Side-chain replacements in a minibinder designed against a GCN5-related N-acetyltransferase

The target was a GCN5-related N-acetyltransferase from Alphaproteobacteria.

Target sequence: MREPRIPSITTDRLTLRGFSATDRDAYAALRGDPDVVRYLPGGEALVAFAEQIADTRIAAFREGWKRGFGVWAVEEAATGTFVGQAGLAAMDRTADVEVLYALARPYWGKGFAREAAAAALRFGFERVGLDRIVAFVLPENGASARVLEAVGLRSTGETDYNGFKVQGFAIEADEWRANGWVRK

Starting binder sequence: MLSIEEYKERIISLLRQIDRAKRGKPNIDNEIFFKYLVESLDKEELKELYEALIKYADKHGIKYYFIS

The predicted pose of the binder on its target:
């Protein structure tokens, strides 16, 4: 058996840890909220399948960690309560790695997305040794763009992919080191 | 009427196109998820998901086609 150990990270208010089967119901609730899934794969089309998605997505997240990085379950450190997902994902056909996050609605507006993204960036640059981390945001998703800017990613302009315009963001390892610590 | 395998192939293609439209670039970890998802569903669930994804793509102006 060759399942990787998934590292855990503790921040001021969050624990980022590997997904487990006990996350199923909380993750299904996350996926059942149309406002949360608006910019996730499949969008609101998958809301009716939230329970099936929870089982399969947890398995897929654990499989993805075989490459040495992946997506964590995020919980509030003080309570152990599930908050959402955050981490790093490999891009197809390039060497790029993207940062991503999605939090349950009660945890919006508390700086948790910024805190989780910052922890993912540190892991990627310090533990994995990545040269750069990217993100892509639809132009109308200003909340996500602000989180990315707050953790140090710079806009790289609009790109056109299959007729859709998205805002690109990136941060290089040298830039991350020069900017000092972003919040843990 | 589509076979189970035809539903799976079309669903993965639709999810891939929707993912690109909302994120700009394909993501390998999402490809793993798409495969696991279609393998977890029976034929009736696959049909429901296929129809929901078509409706979603049409609503959002996402173009798609299938390679036979």
């Amino acid at each position: 058996m060759r399942e990787p150990r998934i590292p855990s990270i503790t921040t001021d208010r969050l624990t980022l840890r590997g997904f487990s089967a006990t996350d199923r119901d909380a993750y299904a609730a996350l996926r059942g909220d149309p406002d949360v899934v608006r910019y996730l794969p499949g969008g609101e089309a998958l809301v009716a399948f939230a329970e099936q998605i929870a089982d399969t997505r947890i398995a897929a997240f654990r499989e993805g960690w075989k490459r040495g990085f992946g997506v964590w379950a995020v919980e509030e450190a003080a309570t152990g309560t599930f908050v959402g997902q955050a981490g790093l994902a490999a891009m197809d056909r390039t060497a790029d790695v993207e940062v991503l996050y999605a939090l349950a609605r009660p945890y919006w507006g508390k700086g948790f997305a910024r805190e989780a993204a910052a922890a993912a960036l540190r892991f990627g640059f310090e533990r994995v040794g990545l040269d750069r981390i990217v993100a892509f945001v639809l132009p109308e998703n200003g909340a996500s763009a602000r989180v990315l800017e707050a953790v140090g990613l710079r806009s790289t302009g609009e790109t056109d992919y299959n007729g859709f315009k998205v805002q690109g963001f990136a941060i290089e390892a040298d830039e991350w080191r020069a900017n000092g610590w972003v919040r843990k | 009427m589509l076979s189970i395998e035809e539903y799976k192939e079309r669903i993965i293609s639709l999810l891939r196109q929707i993912d690109r439209a909302k994120r700009g670039k394909p993501n390998i970890d999402n490809e793993i998820f798409f495969k696991y998802l279609v393998e977890s569903l029976d034929k009736e669930e696959l049909k429901e998901l296929y129809e929901a994804l078509i409706k979603y793509a049409d609503k959002h102006g996402i173009k798609y086609y299938f390679i036979s």

All structures and effects on binding described here were predicted by computation, and none was measured experimentally.

The first variant carried Asp19Asn in the binder, and the predicted verdict was a loss. Asp19, in helix 1, had only grazed the target's Pro41, yet with the neutral amide in its place the binder could not be positioned reliably. So faint a contact did not explain the result, and the starting design remained the current lead.

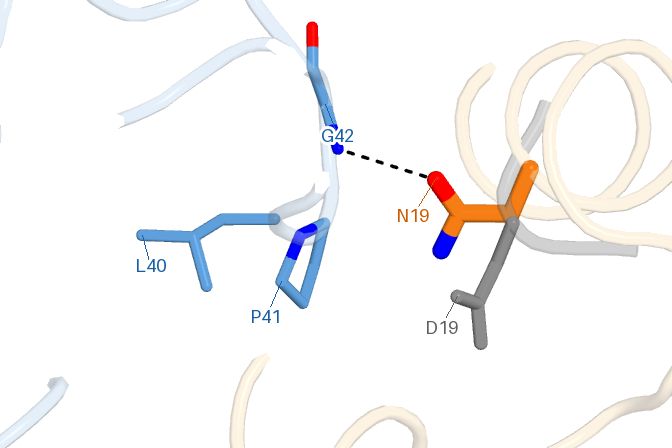
Asp19Asn near the target's Leu40, Pro41 and Gly42, with the old side chain in gray, the new one in orange and target residues in blue. Only one of the repeated predictions is pictured each time, with dashes for its possible hydrogen bonds; some don't hold up in repeat predictions, and the text doesn't count them.

The variant combining Gly24Ile and Leu37Ser was expected to bind less tightly than the current lead. Gly24, in the loop after helix 1, had lain at the fringe of the target's Tyr161 and Val166, while Leu37 in helix 2 had brushed the target's Gln52, Ile53 and Thr56. No dependable binding arrangement emerged. Crowding in the loop or the loss of a nonpolar helix side chain could have been responsible.

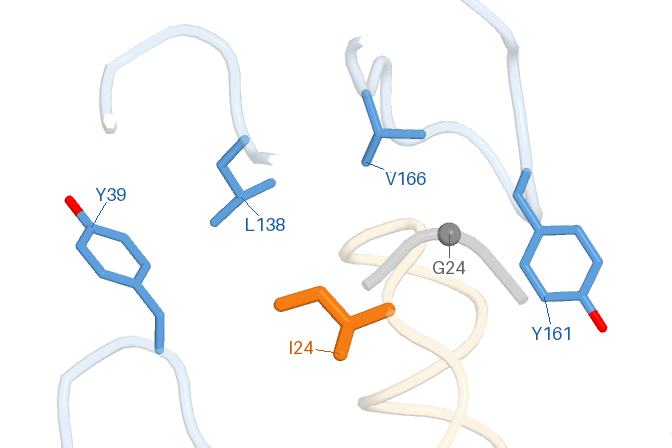
Gly24Ile, laid onto the earlier design's pose, near the target's Tyr39, Leu138, Tyr161 and Val166.

For Asn30His, the prediction was that binding held. Histidine kept this helix 2 position against the target's Pro41 but gave up the hydrogen bond to the target's Arg57, and the binder's Asp29 lost its backbone bond to the same arginine. These bonds appeared dispensable, although the replacement brought no advantage and was not kept.

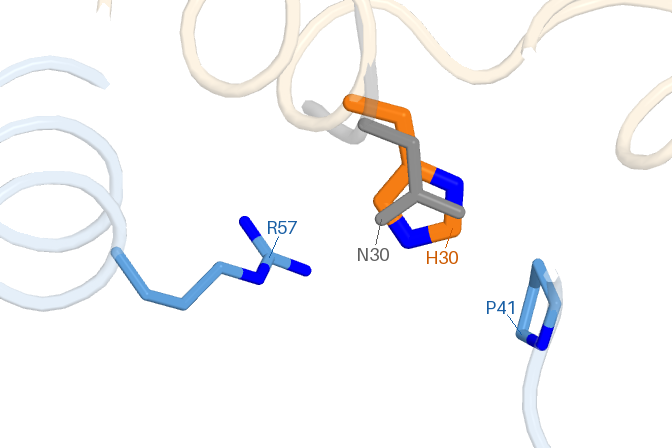
Asn30His beside the target's Pro41 and Arg57.

With Leu37Lys, predicted binding fell sharply, and the variant was discarded. Leucine's light contacts with the target's Gln52, Ile53 and Thr56 gave way to a complex too uncertain to interpret. A charge may have been poorly tolerated there, or leucine may have helped hold the binder's own helices together.

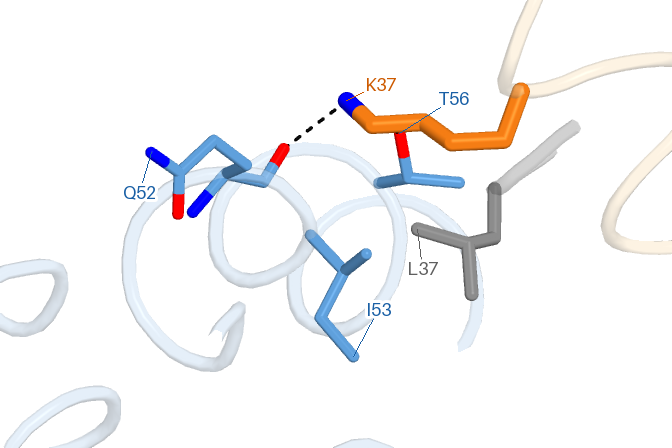
Leu37Lys facing the target's Gln52, Ile53 and Thr56.

Leu15Ala, Arg23Val and Leu37Ile were evaluated together, and the computed verdict was a loss. Leu15 in helix 1 had rested on the target's Leu46, and Arg23 in the loop had formed a salt bridge with the target's Glu98. Alanine shortened the first side chain, valine removed the charge of the second, and isoleucine altered the branching at binder position 37. The variant found no well-defined placement, and no single replacement could be blamed.

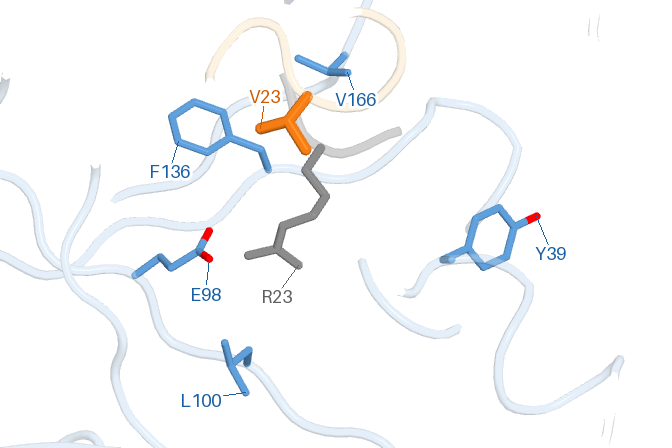
Arg23Val, laid onto the earlier design's pose, near the target's Tyr39, Glu98, Leu100 and Phe136.

The Lys22Tyr variant was expected to bind far more tightly than the current lead. At the end of helix 1, lysine had leaned only on the target's Leu138, whereas tyrosine also reached Pro41 and Phe164. A broad, rigid ring probably covered this nonpolar patch better than a flexible, charged chain. Nearby, the binder's Ile18 shifted from the target's Gly42 to Pro41, and the binder's Leu15 slipped off the target's Leu46. This variant became the current lead.

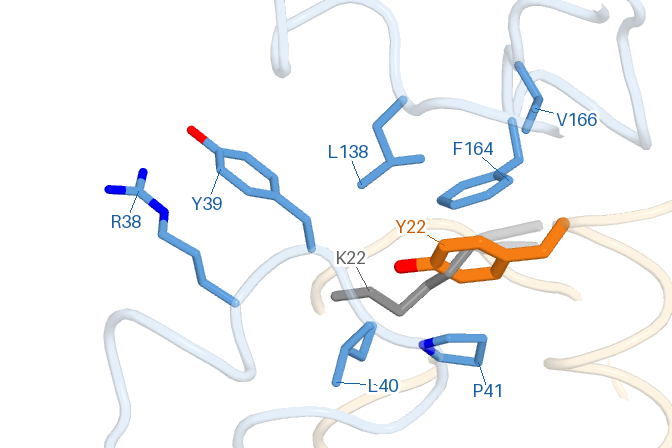
Lys22Tyr among the target's Leu40, Pro41, Leu138 and Phe164.

For Glu48Asp, modelled binding was essentially unchanged. Both acids, on helix 3, made only glancing contact with the target's Phe49, so shortening the side chain had little to disturb. Glu48 was retained.

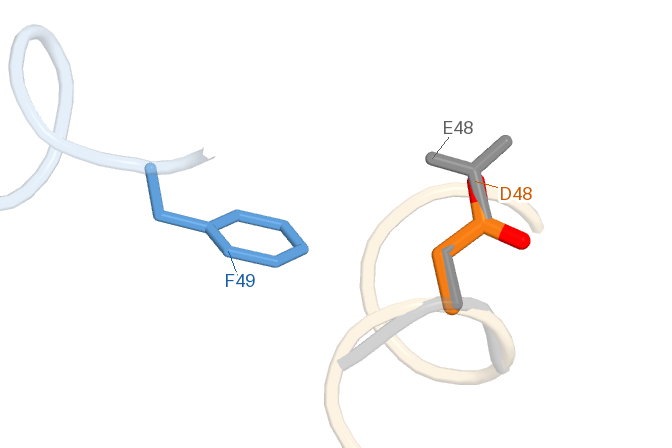
Glu48Asp near the target's Phe49.

With Ile28Val, predicted binding stayed level. At the start of helix 2, isoleucine had nestled against the target's Ala90, Met91 and Asp92. The smaller valine packed only against Asp92 but preserved the main-chain hydrogen bond to Ala90, which requires no particular side chain. The current lead stood.

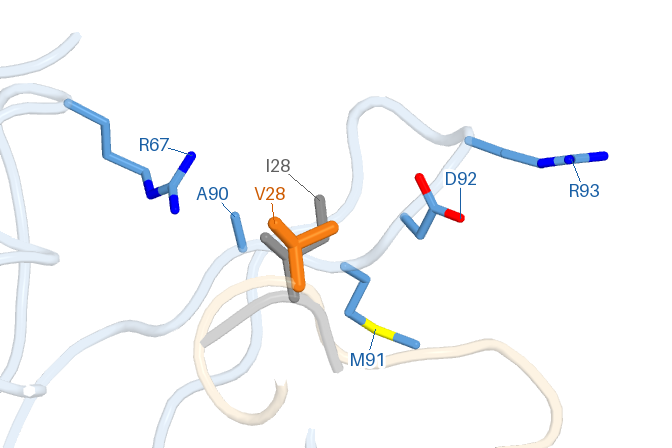
Ile28Val beside the target's Ala90, Met91 and Asp92.

Ile28Ala was evaluated with Glu45Ala, and the predicted verdict was neutral. Ala28 still touched the target's Ala90 and kept the main-chain bond, again suggesting that bulk was unnecessary here. In helix 3, Ala45 could not reproduce glutamate's hydrogen bond to the target's Gln52 and merely skimmed the target's Phe49. Neither replacement was carried forward.

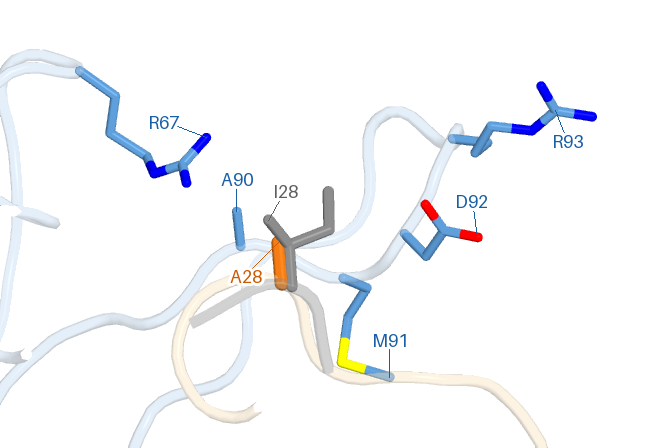
Ile28Ala beside the target's Ala90, Met91 and Asp92.

The variant bearing Tyr22Glu, Asn27Trp and Phe33Tyr was expected to bind far less tightly than the current lead. Glu22 stayed against the target's Phe164 and gained a hydrogen bond to the Gly42 backbone, but abandoned Pro41 and Leu138. Trp27, in the loop, still bonded to the target's Glu98 and added packing against Ala89 and Leu100. Tyr33, in helix 2, matched phenylalanine's contacts with the target's Ile53, Thr56 and Arg57. Given the earlier gain from Tyr22, losing that ring was a plausible cause, though it was not isolated here. All three replacements were dropped.

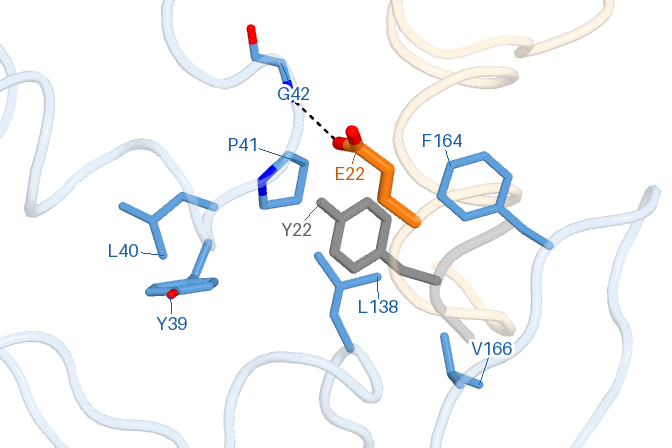
Tyr22Glu among the target's Pro41, Gly42, Leu138 and Phe164.

For Ile28Lys, Phe33Trp and Glu45Lys together, the prediction was that binding improved. Lys28 retained isoleucine's contacts and extended to the target's Arg67. Trp33 kept phenylalanine's partners, reached the target's Ala60 and formed a hydrogen bond to the target's Thr56, which a phenyl ring cannot do. Lys45 traded the bond to the target's Gln52 for packing against Phe49. The binder's Tyr22 also acquired a hydrogen bond to the backbone of the target's Leu40. The gain could not be apportioned, and all three replacements entered the current lead.

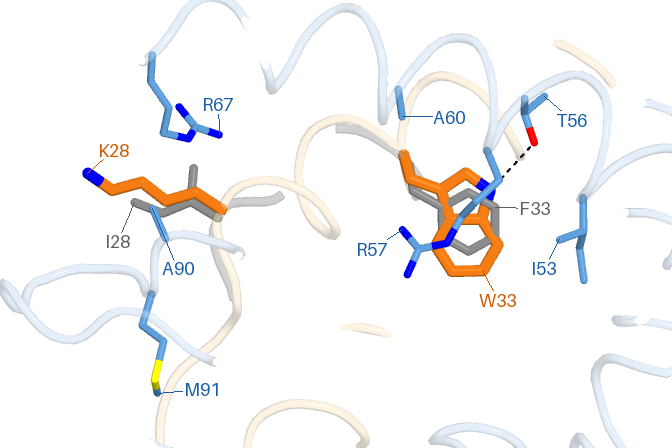
Ile28Lys and Phe33Trp with the target's Ile53, Thr56, Arg57, Ala60, Arg67, Ala90 and Met91.

With Ser3Thr and Pro26Val, computed binding hardly moved. Neither serine nor threonine near the binder's N-terminus engaged the target consistently. In the loop, Val26 lost proline's packing against the target's Asp92 but kept the main-chain hydrogen bond to it. The pair was set aside.

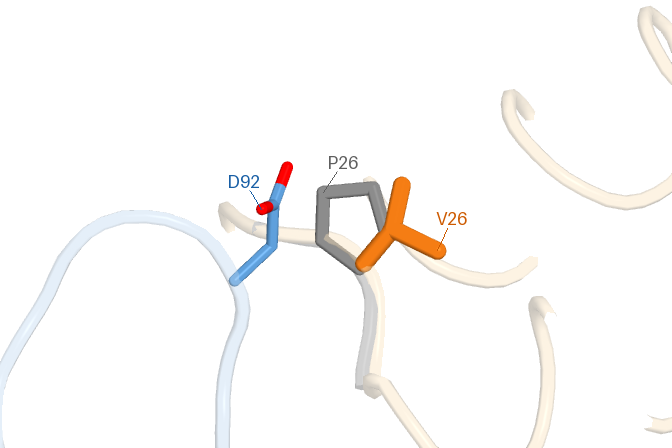
Pro26Val beside the target's Asp92.

Asn30Asp was evaluated next, and the predicted verdict was neutral. The hydrogen bond to the target's Arg57 became a salt bridge, while the binder's Lys45 lost its packing against the target's Phe49. As with histidine, changing this position's link to the arginine made little difference, and the current lead stayed in place.

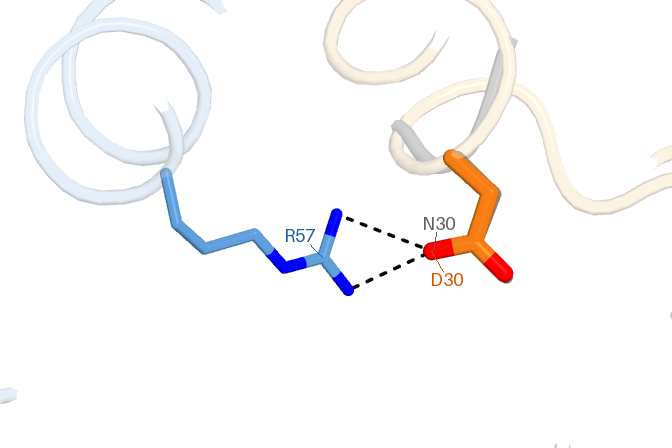
Asn30Asp facing the target's Arg57.

The variant with Pro26Val alone was expected to bind much as the current lead did. Valine again preserved the main-chain bond to the target's Asp92, and its backbone made a further bond to that residue. However, the binder's Glu31 came close to the same aspartate, and repulsion between the acids may have offset any benefit. Pro26 was retained.

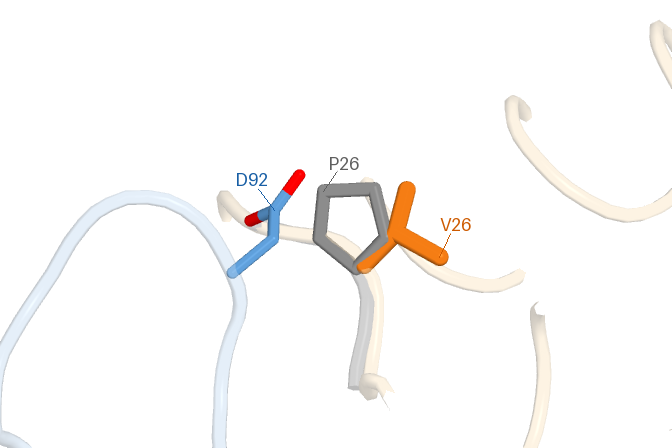
Pro26Val and the target's Asp92.

For Leu15Ile with Ala52Pro, modelled binding worsened. Ile15 lost the slight contact that leucine still had with the target's Leu46, while Pro52 sat against the target's Ala45 as alanine had. Elsewhere the packing rearranged, and the binder's Ile32 left the target's Ala60. Proline lacks the amide hydrogen needed within a helix and may have distorted helix 3, but its effect was not tested separately. The variant was rejected.

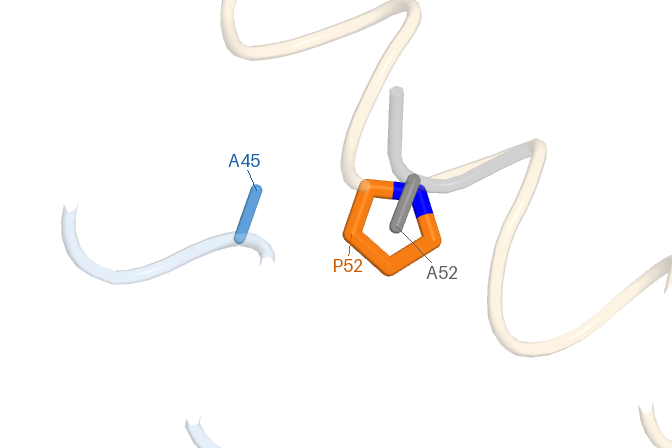
Ala52Pro against the target's Ala45.

With Arg23Leu, predicted binding went down. Arginine had both lain against the target's Phe136 and formed a salt bridge with Glu98, and leucine kept only the nonpolar contact. The binder's Tyr22 also lost its bond to the target's Leu40 backbone. The charge pair therefore seemed to matter, consistent with the earlier decline of the variant containing Val23, and Arg23 was kept.

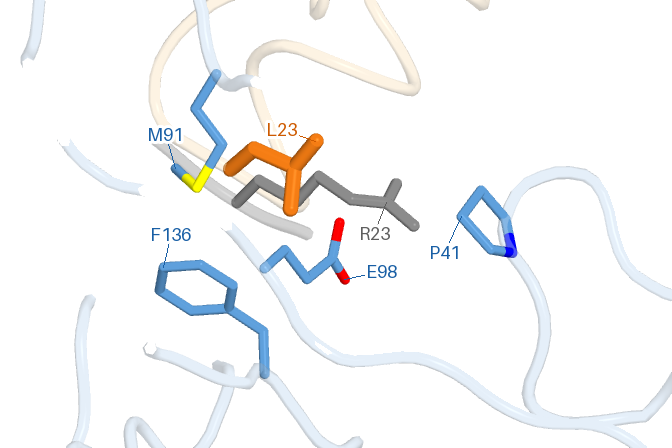
Arg23Leu among the target's Pro41, Met91, Glu98 and Phe136.

Lys25His was evaluated, and the computed verdict was neutral. In the current lead, this loop lysine only skirted the target's Met91 through Thr94. Histidine settled against the target's Arg93, but the added contact brought no evident benefit and the replacement was not adopted.

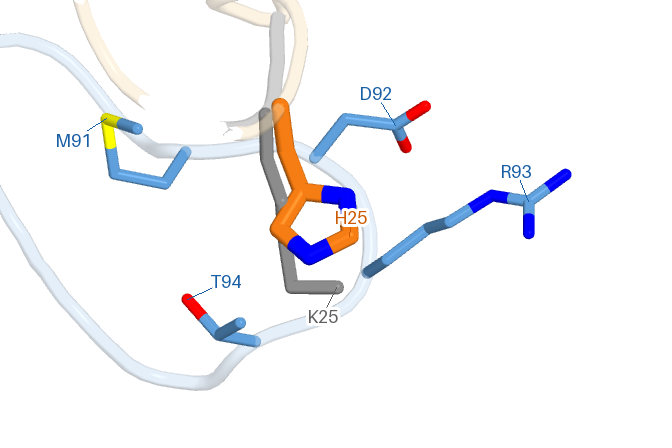
Lys25His near the target's Met91, Asp92, Arg93 and Thr94.

The variant combining Lys25Gly and Asn30Asp was expected to bind more tightly than the current lead. Gly25 made only marginal contact with the target's Met91, and Asp30 again formed a salt bridge with the target's Arg57. The binder's Lys28 gained a salt bridge and a hydrogen bond with the target's Asp92, and the binder's Asp19 settled against the target's Pro41. The contacts from the binder's Tyr22 to the target's Leu40 backbone and from its Trp33 to the target's Ala60 were lost. Since Asn30Asp alone had been neutral, the gain pointed to glycine, by itself or together with Asp30, perhaps because a more pliant loop let Lys28 find a better position. Both replacements were kept.

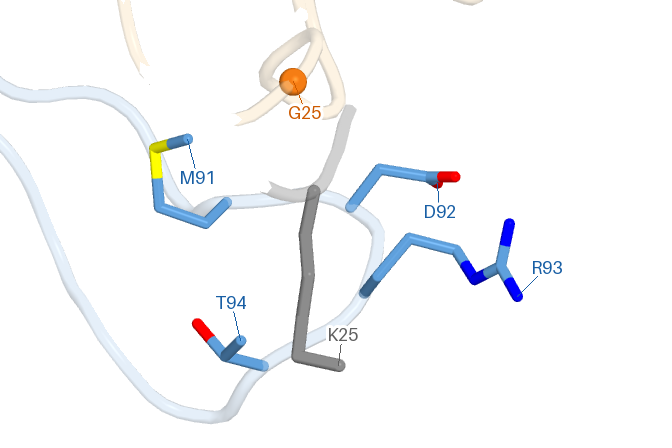
Lys25Gly near the target's Met91, Asp92, Arg93 and Thr94.

This last variant was the best overall. It carried Lys22Tyr, Lys25Gly, Ile28Lys, Asn30Asp, Phe33Trp and Glu45Lys, had a confidently modelled interface, and was predicted to bind far better than the starting design.

Final binder sequence: MLSIEEYKERIISLLRQIDRAYRGGPNKDDEIWFKYLVESLDKEKLKELYEALIKYADKHGIKYYFIS

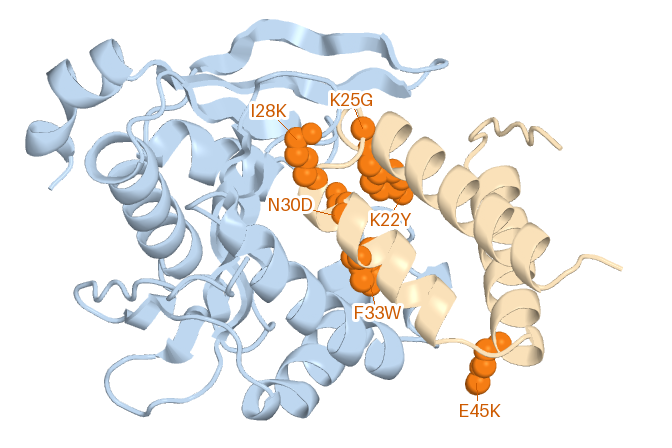
The whole final complex, with the target in pale blue, the binder in pale orange and the side chains that differ from the start as orange spheres.

Against this target, the predictions most clearly favored an aromatic ring at binder position 22, covering the target's Pro41 and Leu138, and an arginine at binder position 23, paired with the target's Glu98. Binder positions 26 and 28 made main-chain bonds to the target's Asp92 and Ala90 and tolerated different side chains. The favored combination placed glycine at binder position 25, lysine at 28 beside the target's Asp92, and aspartate at 30 opposite the target's Arg57.

Along helix 2, the preferred design set a large aromatic at position 33 against the target's Ile53, Thr56 and Arg57. Other contacts persisted without being tested: the binder's Asp29 with the target's Arg67, its Ile32 and Tyr36 with the target's Ala60, its Tyr56 with the target's Gly43 through Ala45, and its Lys59 and His60 with the target's Glu44.

The predictions disfavored asparagine in place of the binder's Asp19, leucine in place of its Arg23 and, above all, lysine in place of its Leu37, showing that even a residue with little target contact could matter. On the weaker evidence of combined replacements, they also argued against an acid at binder position 22, a bulky residue at 24 and a proline within helix 3.